An arginine stood out among the mostly hydrophobic side chains of the helical binding site on BnaC08g15010D, a protein from rosid plants: it reached across to hydrogen-bond with the backbone of a 91-residue minibinder. All structures and binding effects described here were computed, not measured.

Target sequence: MTRVALLLFSSIFSVSDDLRRGSMERSKSFFKALHELKNLRPQLYSAADYCEKSYLHSEQKQMVLDNLKEYTVKALVNVVDHLGTVASKLTNLFDQQSSDVSTMELRASCVSQVNKTGIH

Starting binder: DDAVDALLALVADDDDDDDDVEAFLKLKDKLVALVDDDDGDDVLAKIFKSVVDFASGGDDDEERIRTAKLLLRLLARFIGEKEEKLEKKAQ

Modelled complex:
Amino acid sequence: MTRVALLLFSSIFSVSDDLRRGSMERSKSFFKALHELKNLRPQLYSAADYCEKSYLHSEQKQMVLDNLKEYTVKALVNVVDHLGTVASKLTNLFDQQSSDVSTMELRASCVSQVNKTGIH
Amino acid sequence: DDAVDALLALVADDDDDDDDVEAFLKLKDKLVALVDDDDGDDVLAKIFKSVVDFASGGDDDEERIRTAKLLLRLLARFIGEKEEKLEKKAQ
């Protein structure tokens, strides 16, 4: 095996390892965002259960209603924002995987071409 | 349509109108992108109806509490349906 072929194989291995690490980081980012989205569910159910009790026990009922209005609007915005983030990270994961595969195919083709020119 | 207008009116009544309006417009764009799937439309329509009912609840405080409670539970259900779908797509 020539030194040139060894260096090309090492380069392909290094790129493959970098692509694997990048894919793992993007996968971790997606599942972290998904976990954060899942955590909103019990918070929303808890708020729904608690809002009536908070109103009934409050001496400042109008303040509770005003705070509930603000909370509910912000909760809607927050839910949609988290859903959008998860969907965006999922799309990035699939798009980057396709690009990574194309990069590895290009480098493997280059190695194959060098071998062809070196045929004995 | 009517639910989106009611939500915009609700947000615009706050003291900090510019930030709330910008957040609502981004919310509308994100909702349209998320609703491209058929499965989410029924729950999302109920969410918008609940927002309209909440905004137009008037002086009946007990009705406003019930509407807010329903809206919060609908949001939690919407998350559950969408997270399950997104998790399946990732596998």

That arginine was target R41, and its partner was A76 on binder helix 4, which supplied most of the interface. Each trial added mutations to the working design, meaning the best binder so far, and was compared with it.

## Trial 1: I47F, L72W, F78V

I47F, L72W and F78V made predicted binding far weaker. Binder L72 had rested against target A47, A48 and Y71, F78 against target L83, and I47 only lightly against target L76. The variant had no reliable placement on the target. Tryptophan may have been too bulky for the leucine's space, but simultaneous mutations cannot be judged separately.

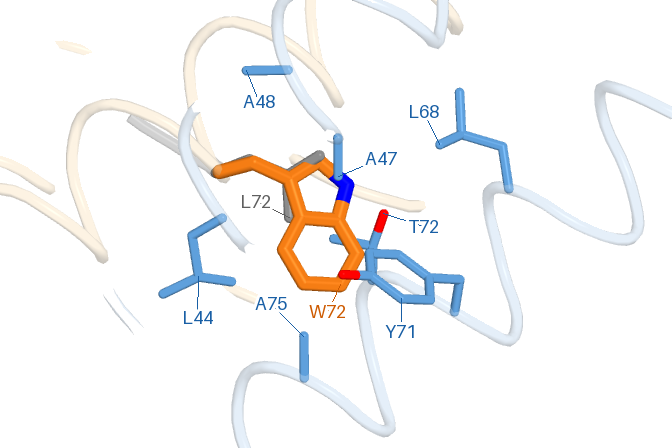
L72W laid onto the earlier design's pose near target A47, A48 and Y71, with the old side chain gray, the new one orange and target residues blue. In every panel, a dashed line is a polar contact in that particular model; the text follows the consensus of the predictions, so the two can differ.

## Trial 2: R64W, L71S, A90L

The R64W, L71S, A90L form was predicted to grip the target much less tightly. Binder L71 had met target T72, A90 had met target F30, and R64 had grazed target K69. No dependable complex emerged to explain the loss, although a small, polar serine would plausibly give up leucine's packing.

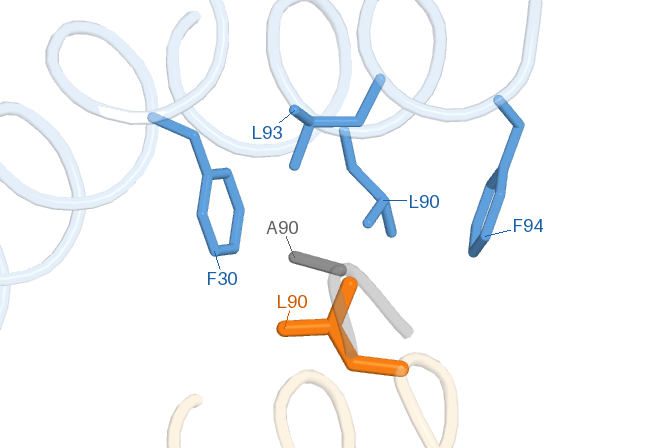
A90L beside target F30, L90, L93 and F94.

## Trial 3: F54M, A76M, K82M

For F54M, A76M and K82M, the predicted outcome was a large loss of affinity. Binder F54 and K82 had touched target K69 and L83, respectively, while A76 sat against target L44 and Y45. The new binding geometry was uncertain. Where an alanine packs between helices, a longer side chain can force them apart, which may have happened here.

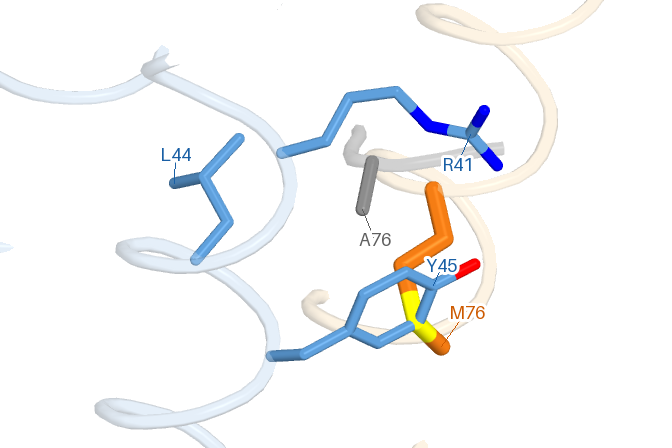
A76M laid onto the earlier design's pose, with target R41, L44 and Y45.

## Trial 4: K30H, F54Q, I79W

K30H, F54Q and I79W greatly weakened modelled binding. Binder K30 had formed a salt bridge with target D81, F54 had leaned on target K69, and I79 had nestled among target L37, L40, R41 and V79. With no trustworthy new arrangement to inspect, crowding by tryptophan was one possible cause, and histidine's usual lack of charge another.

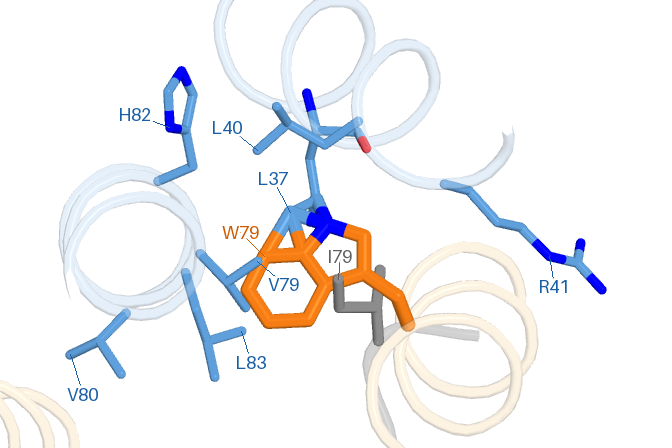
I79W among target L37, L40, R41 and V79.

## Trial 5: A76W, G80F, K89I

With A76W, G80F and K89I, the binder was expected to hold on far less tightly. Binder A76 and G80, a helical turn apart, had both been near target R41, and K89 had touched target L90. The variant found no convincing position, perhaps because aromatic rings had replaced tiny residues where the chains ran close.

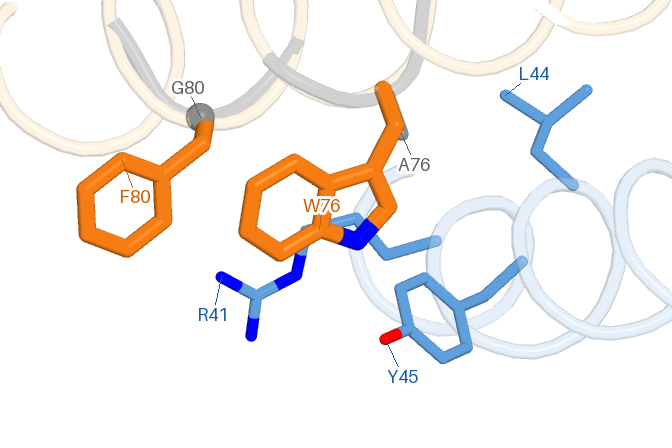
A76W and G80F near target R41, L44 and Y45.

## Trial 6: D61F, I79L

D61F and I79L brought a steep fall in predicted affinity. Binder D61 had lain against target Y55 and L65, and I79 in the pocket around target L37 and V79. The new contacts could not be established. Leucine matches isoleucine in size but branches differently, so shape may have mattered, though D61F could equally have been responsible.

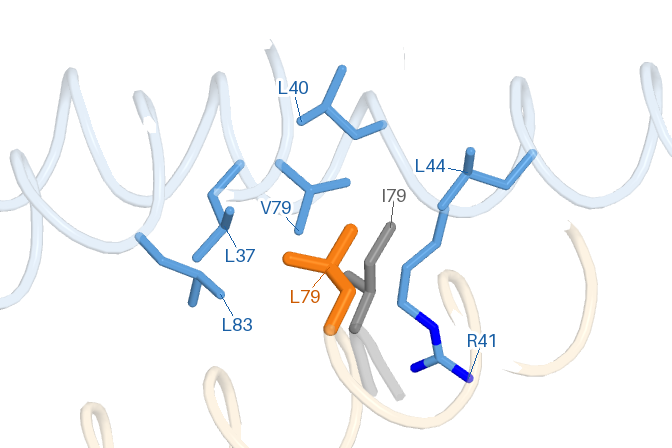
I79L among target L37, L40, R41 and V79.

## Trial 7: L31M, E87R

L31M and E87R made predicted binding stronger. Binder M31 kept the contact with target V80 and also reached target L76, as suits a flexible, nonpolar side chain. Binder R87 stayed against target L34 but gave up the salt bridge to target K38, while binder E83 gained contact with that same leucine. The added packing may have outweighed the lost ion pair. Both mutations entered the working design.

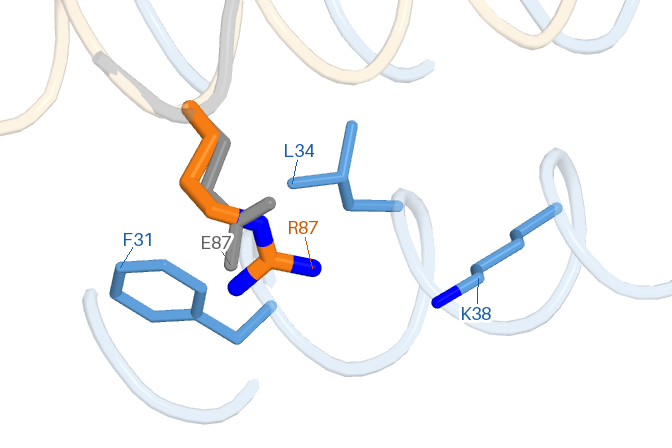
E87R beside target F31, L34 and K38.

## Trial 8: L7Y, I65L, E83I

The L7Y, I65L, E83I form had a weaker predicted grip. Binder I83 added target L37, and binder L65 exchanged target L65 for C51. However, Y7 lost the leucine's contact with target L76, and binder R87 left target L34. Those losses may have cost more than the new contacts returned, and the mutations were dropped.

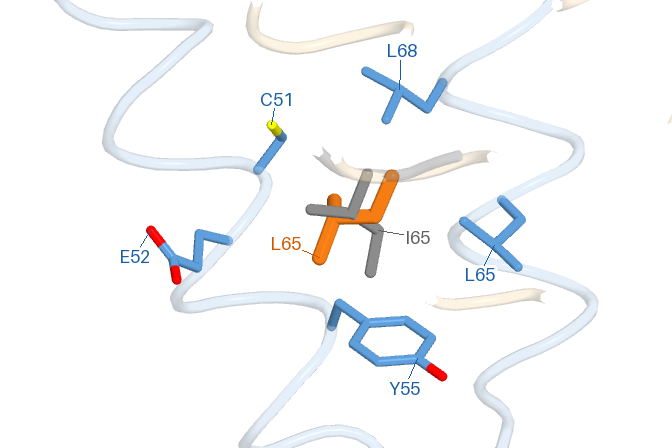
I65L near target C51, E52, Y55 and L65.

## Trial 9: D14E, I65Y, K69F

For D14E, I65Y and K69F, the computed result was a loss of affinity. Binder position 14 made no lasting contact in either form. Y65 kept target Y55 and reached L56, but left target E52 and L65. Binder F69 lay against target C51, E52 and L68, yet could not replace lysine's salt bridge to E52, a plausible cost.

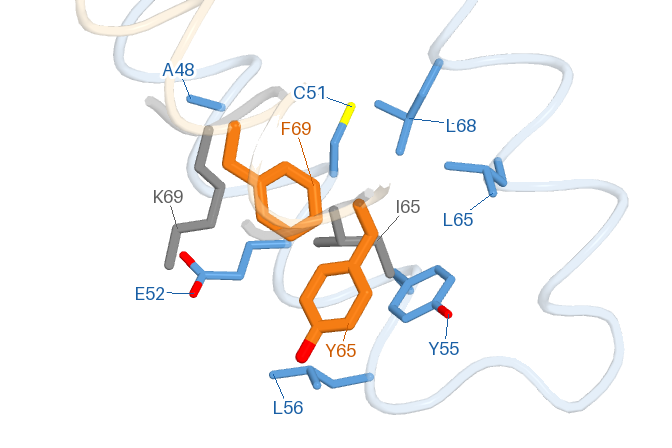
I65Y and K69F with target C51, E52, Y55, L56 and L68.

## Trial 10: R73E, L75I, L86F

R73E, L75I and L86F left predicted binding about the same. Binder F86 spread onto target L37, A87 and L90, and I75 shifted from target A75 and L76 to L44 and V79. Meanwhile, R73E turned a salt bridge with target D49 into a meeting of negative charges. Gains and penalties may have cancelled, and the working design stayed unchanged.

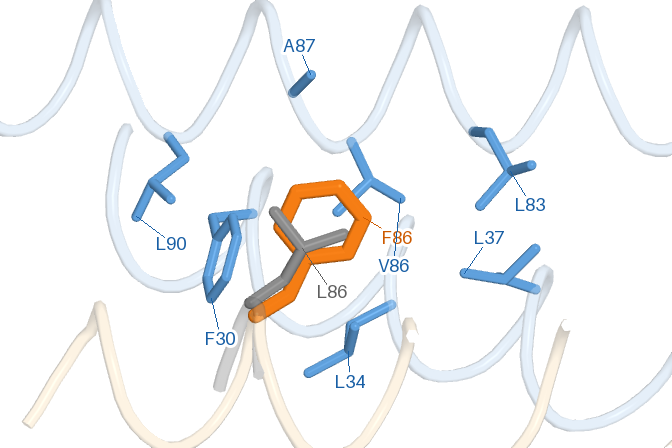
L86F among target L34, L37, V86, A87 and L90.

## Trial 11: F54D, L72M, R87M

The F54D, L72M, R87M form was modelled as gripping far more loosely. Binder F54 had covered target K69, R87 had touched target L34, and L72 had fitted among target A47, A48, Y71 and T72. No credible bound structure remained. Both replacements of L72 had now accompanied large losses, suggesting, without proving, a preference for leucine's shape.

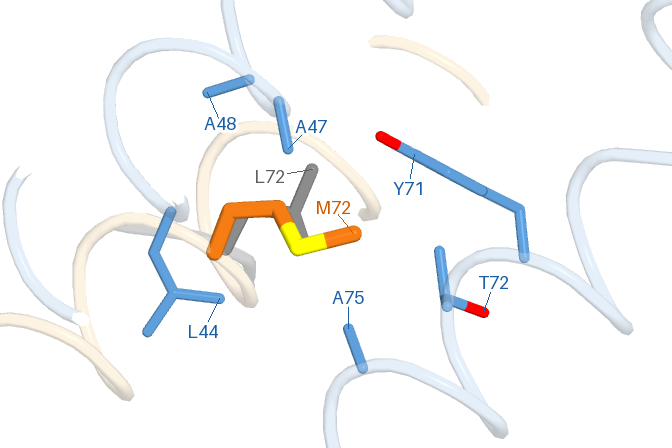
L72M among target A47, A48, Y71 and T72.

## Trial 12: K69F, R77M, R87E

K69F, R77M and R87E lowered predicted affinity. Binder E87 recovered its salt bridge with target K38, and M77 only brushed target Y45. F69 again lacked the ion pair with target E52, and binder D61 lost target Y55 and L65. Since K69F was shared with trial 9, the lysine seemed worth keeping, although it was never changed alone.

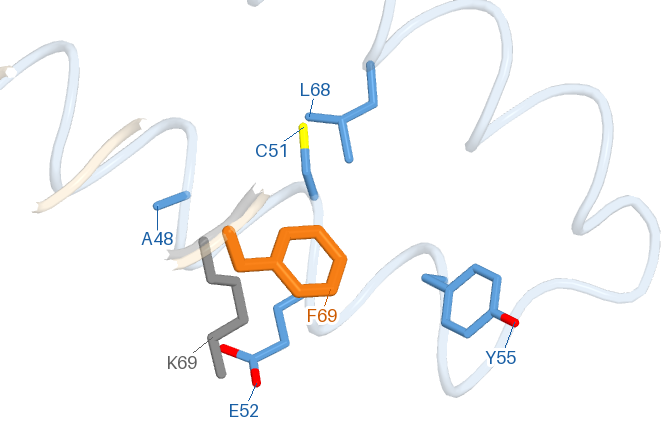
K69F near target C51, E52, Y55 and L68.

## Trial 13: D20L, R77E, K82Q

D20L, R77E and K82Q strengthened computed binding. Binder D20 had lacked a stable partner, whereas L20 met target V73, a natural hydrophobic pairing. Q82 settled against target L83, which the lysine had by then only skimmed. Binder E77 stayed marginal near target Y45, but neighbouring A76 gained packing against target R41. The benefit may have been shared, and all three mutations were carried forward.

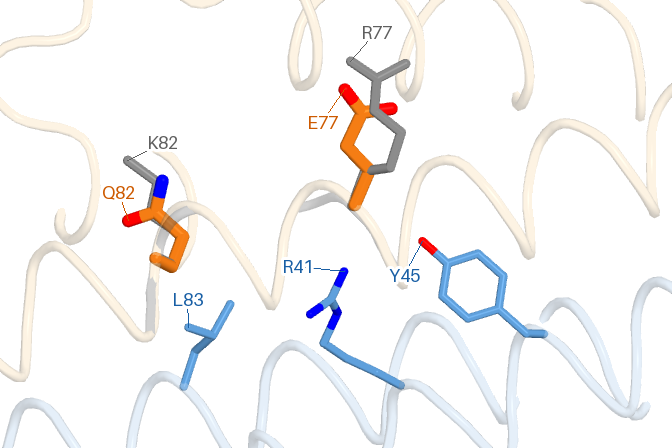
R77E and K82Q with target R41, Y45 and L83.

## Trial 14: M31W, A76L

The M31W, A76L form was predicted to grip much less firmly. Binder M31 had touched target V80, and A76 had been tucked against target R41, L44 and Y45. The variant could not be placed with confidence. Leucine, like methionine and tryptophan before it, may have overfilled position 76, though M31W also added bulk.

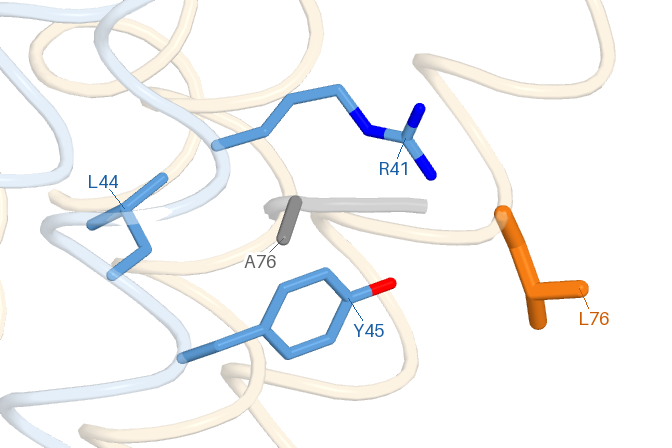
A76L laid onto the earlier design's pose, beside target R41, L44 and Y45.

## Trial 15: I47M, I65V, Q82L

For I47M, I65V and Q82L, the predicted outcome was a gain of affinity. Binder V65 kept target E52 and Y55 while trading target L65 for L68. L82 offered target L83 a fully nonpolar partner, and M47 just reached target L76. On binder helix 2, D19, A23 and K26 gained target V73, L76 and V80, respectively, although binder M31 lost target V80 and binder L86 lost target V86. This suggested a broader resettling of the interface. All three mutations joined the working design.

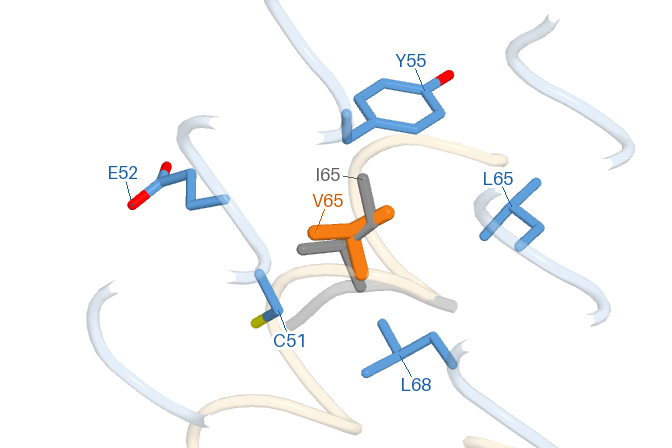
I65V near target E52, Y55, L65 and L68.

## Trial 16: A68I, E83V

A68I and E83V made little difference to predicted binding. Binder I68 added target C51 and K69, and V83 added target L37. However, binder R87 now sat close to the likewise positive target K38, without the glutamate nearby. Repulsion may have offset the extra packing, and neither mutation was kept.

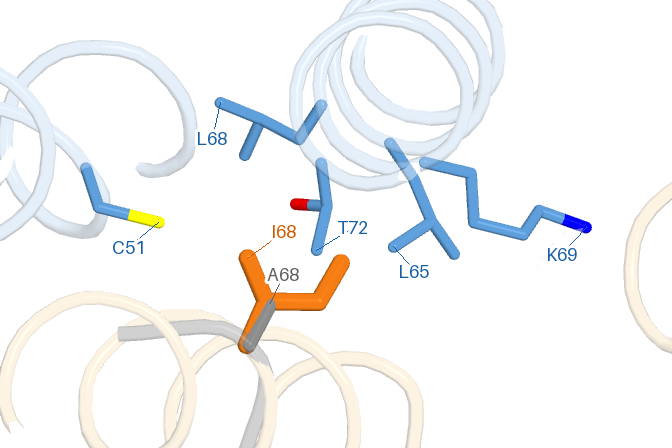
A68I among target C51, L68 and K69.

## Trial 17: E77Y, I79W, G80Y

The E77Y, I79W, G80Y form had a far weaker computed grip. Binder E77 and G80 had made only glancing contact with target Y45 and R41, respectively, while I79 had filled the adjoining pocket. No clear binding mode survived. As in trials 4 and 5, large rings near target R41 may have lacked room.

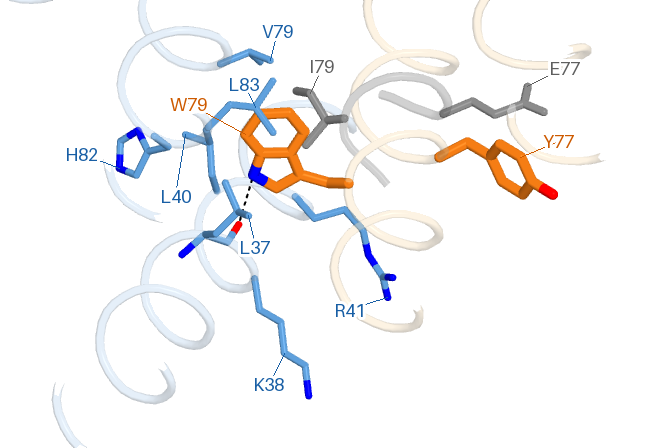
I79W and E77Y with target L37, L40, R41 and V79.

## Trial 18: A76R, E83F

A76R and E83F gave a large predicted loss of affinity. Binder A76 had held the backbone hydrogen bond to target R41, and E83 had rested on target L34 and K38. The new complex was too uncertain to read, but arginine would have brought both bulk and like charge toward target R41.

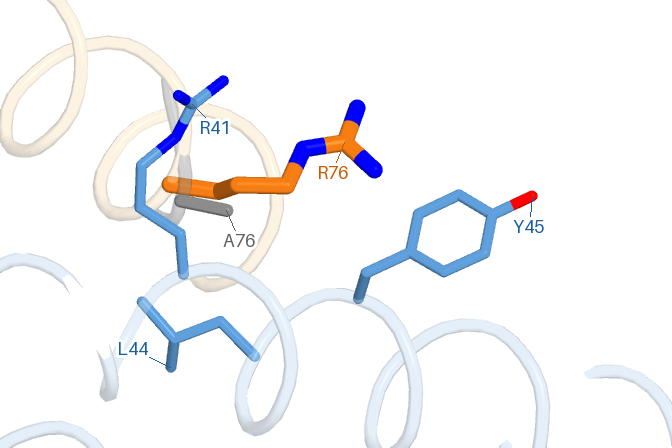
A76R beside target R41, L44 and Y45.

## What the predictions favored

The best design came from trial 15 and was predicted to bind far better than the start. It carried D20L, L31M, I47M, I65V, R77E, K82L and E87R.

Final binder: DDAVDALLALVADDDDDDDLVEAFLKLKDKMVALVDDDDGDDVLAKMFKSVVDFASGGDDDEERVRTAKLLLRLLAEFIGELEEKLRKKAQ

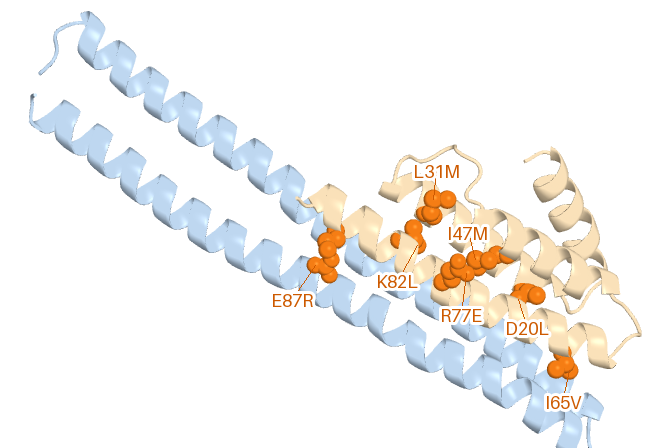
The final complex, with the target pale blue, the binder pale orange and side chains that differ from the start as orange spheres.

The predictions favored a closely fitted binder helix 4, with leucine at 72, alanine at 76 against target R41, and isoleucine at 79. Beside this core, they favored positive side chains at binder 69 and, less clearly, 73, facing target E52 and D49. Gains came with modest nonpolar residues: binder L20 against target V73, V65 against target Y55 and L68, and L82 against target L83. Because mutations always came in groups, each preference remained an inference.

The changes to avoid were enlarging binder position 76, reshaping 72 or 79, and placing rings at 80. Every variant that replaced binder F54, which lay against target K69, also fared far worse. Above all, the modelled target favored a binder that kept its compact core and added hydrophobic contact around it without bringing like charges together.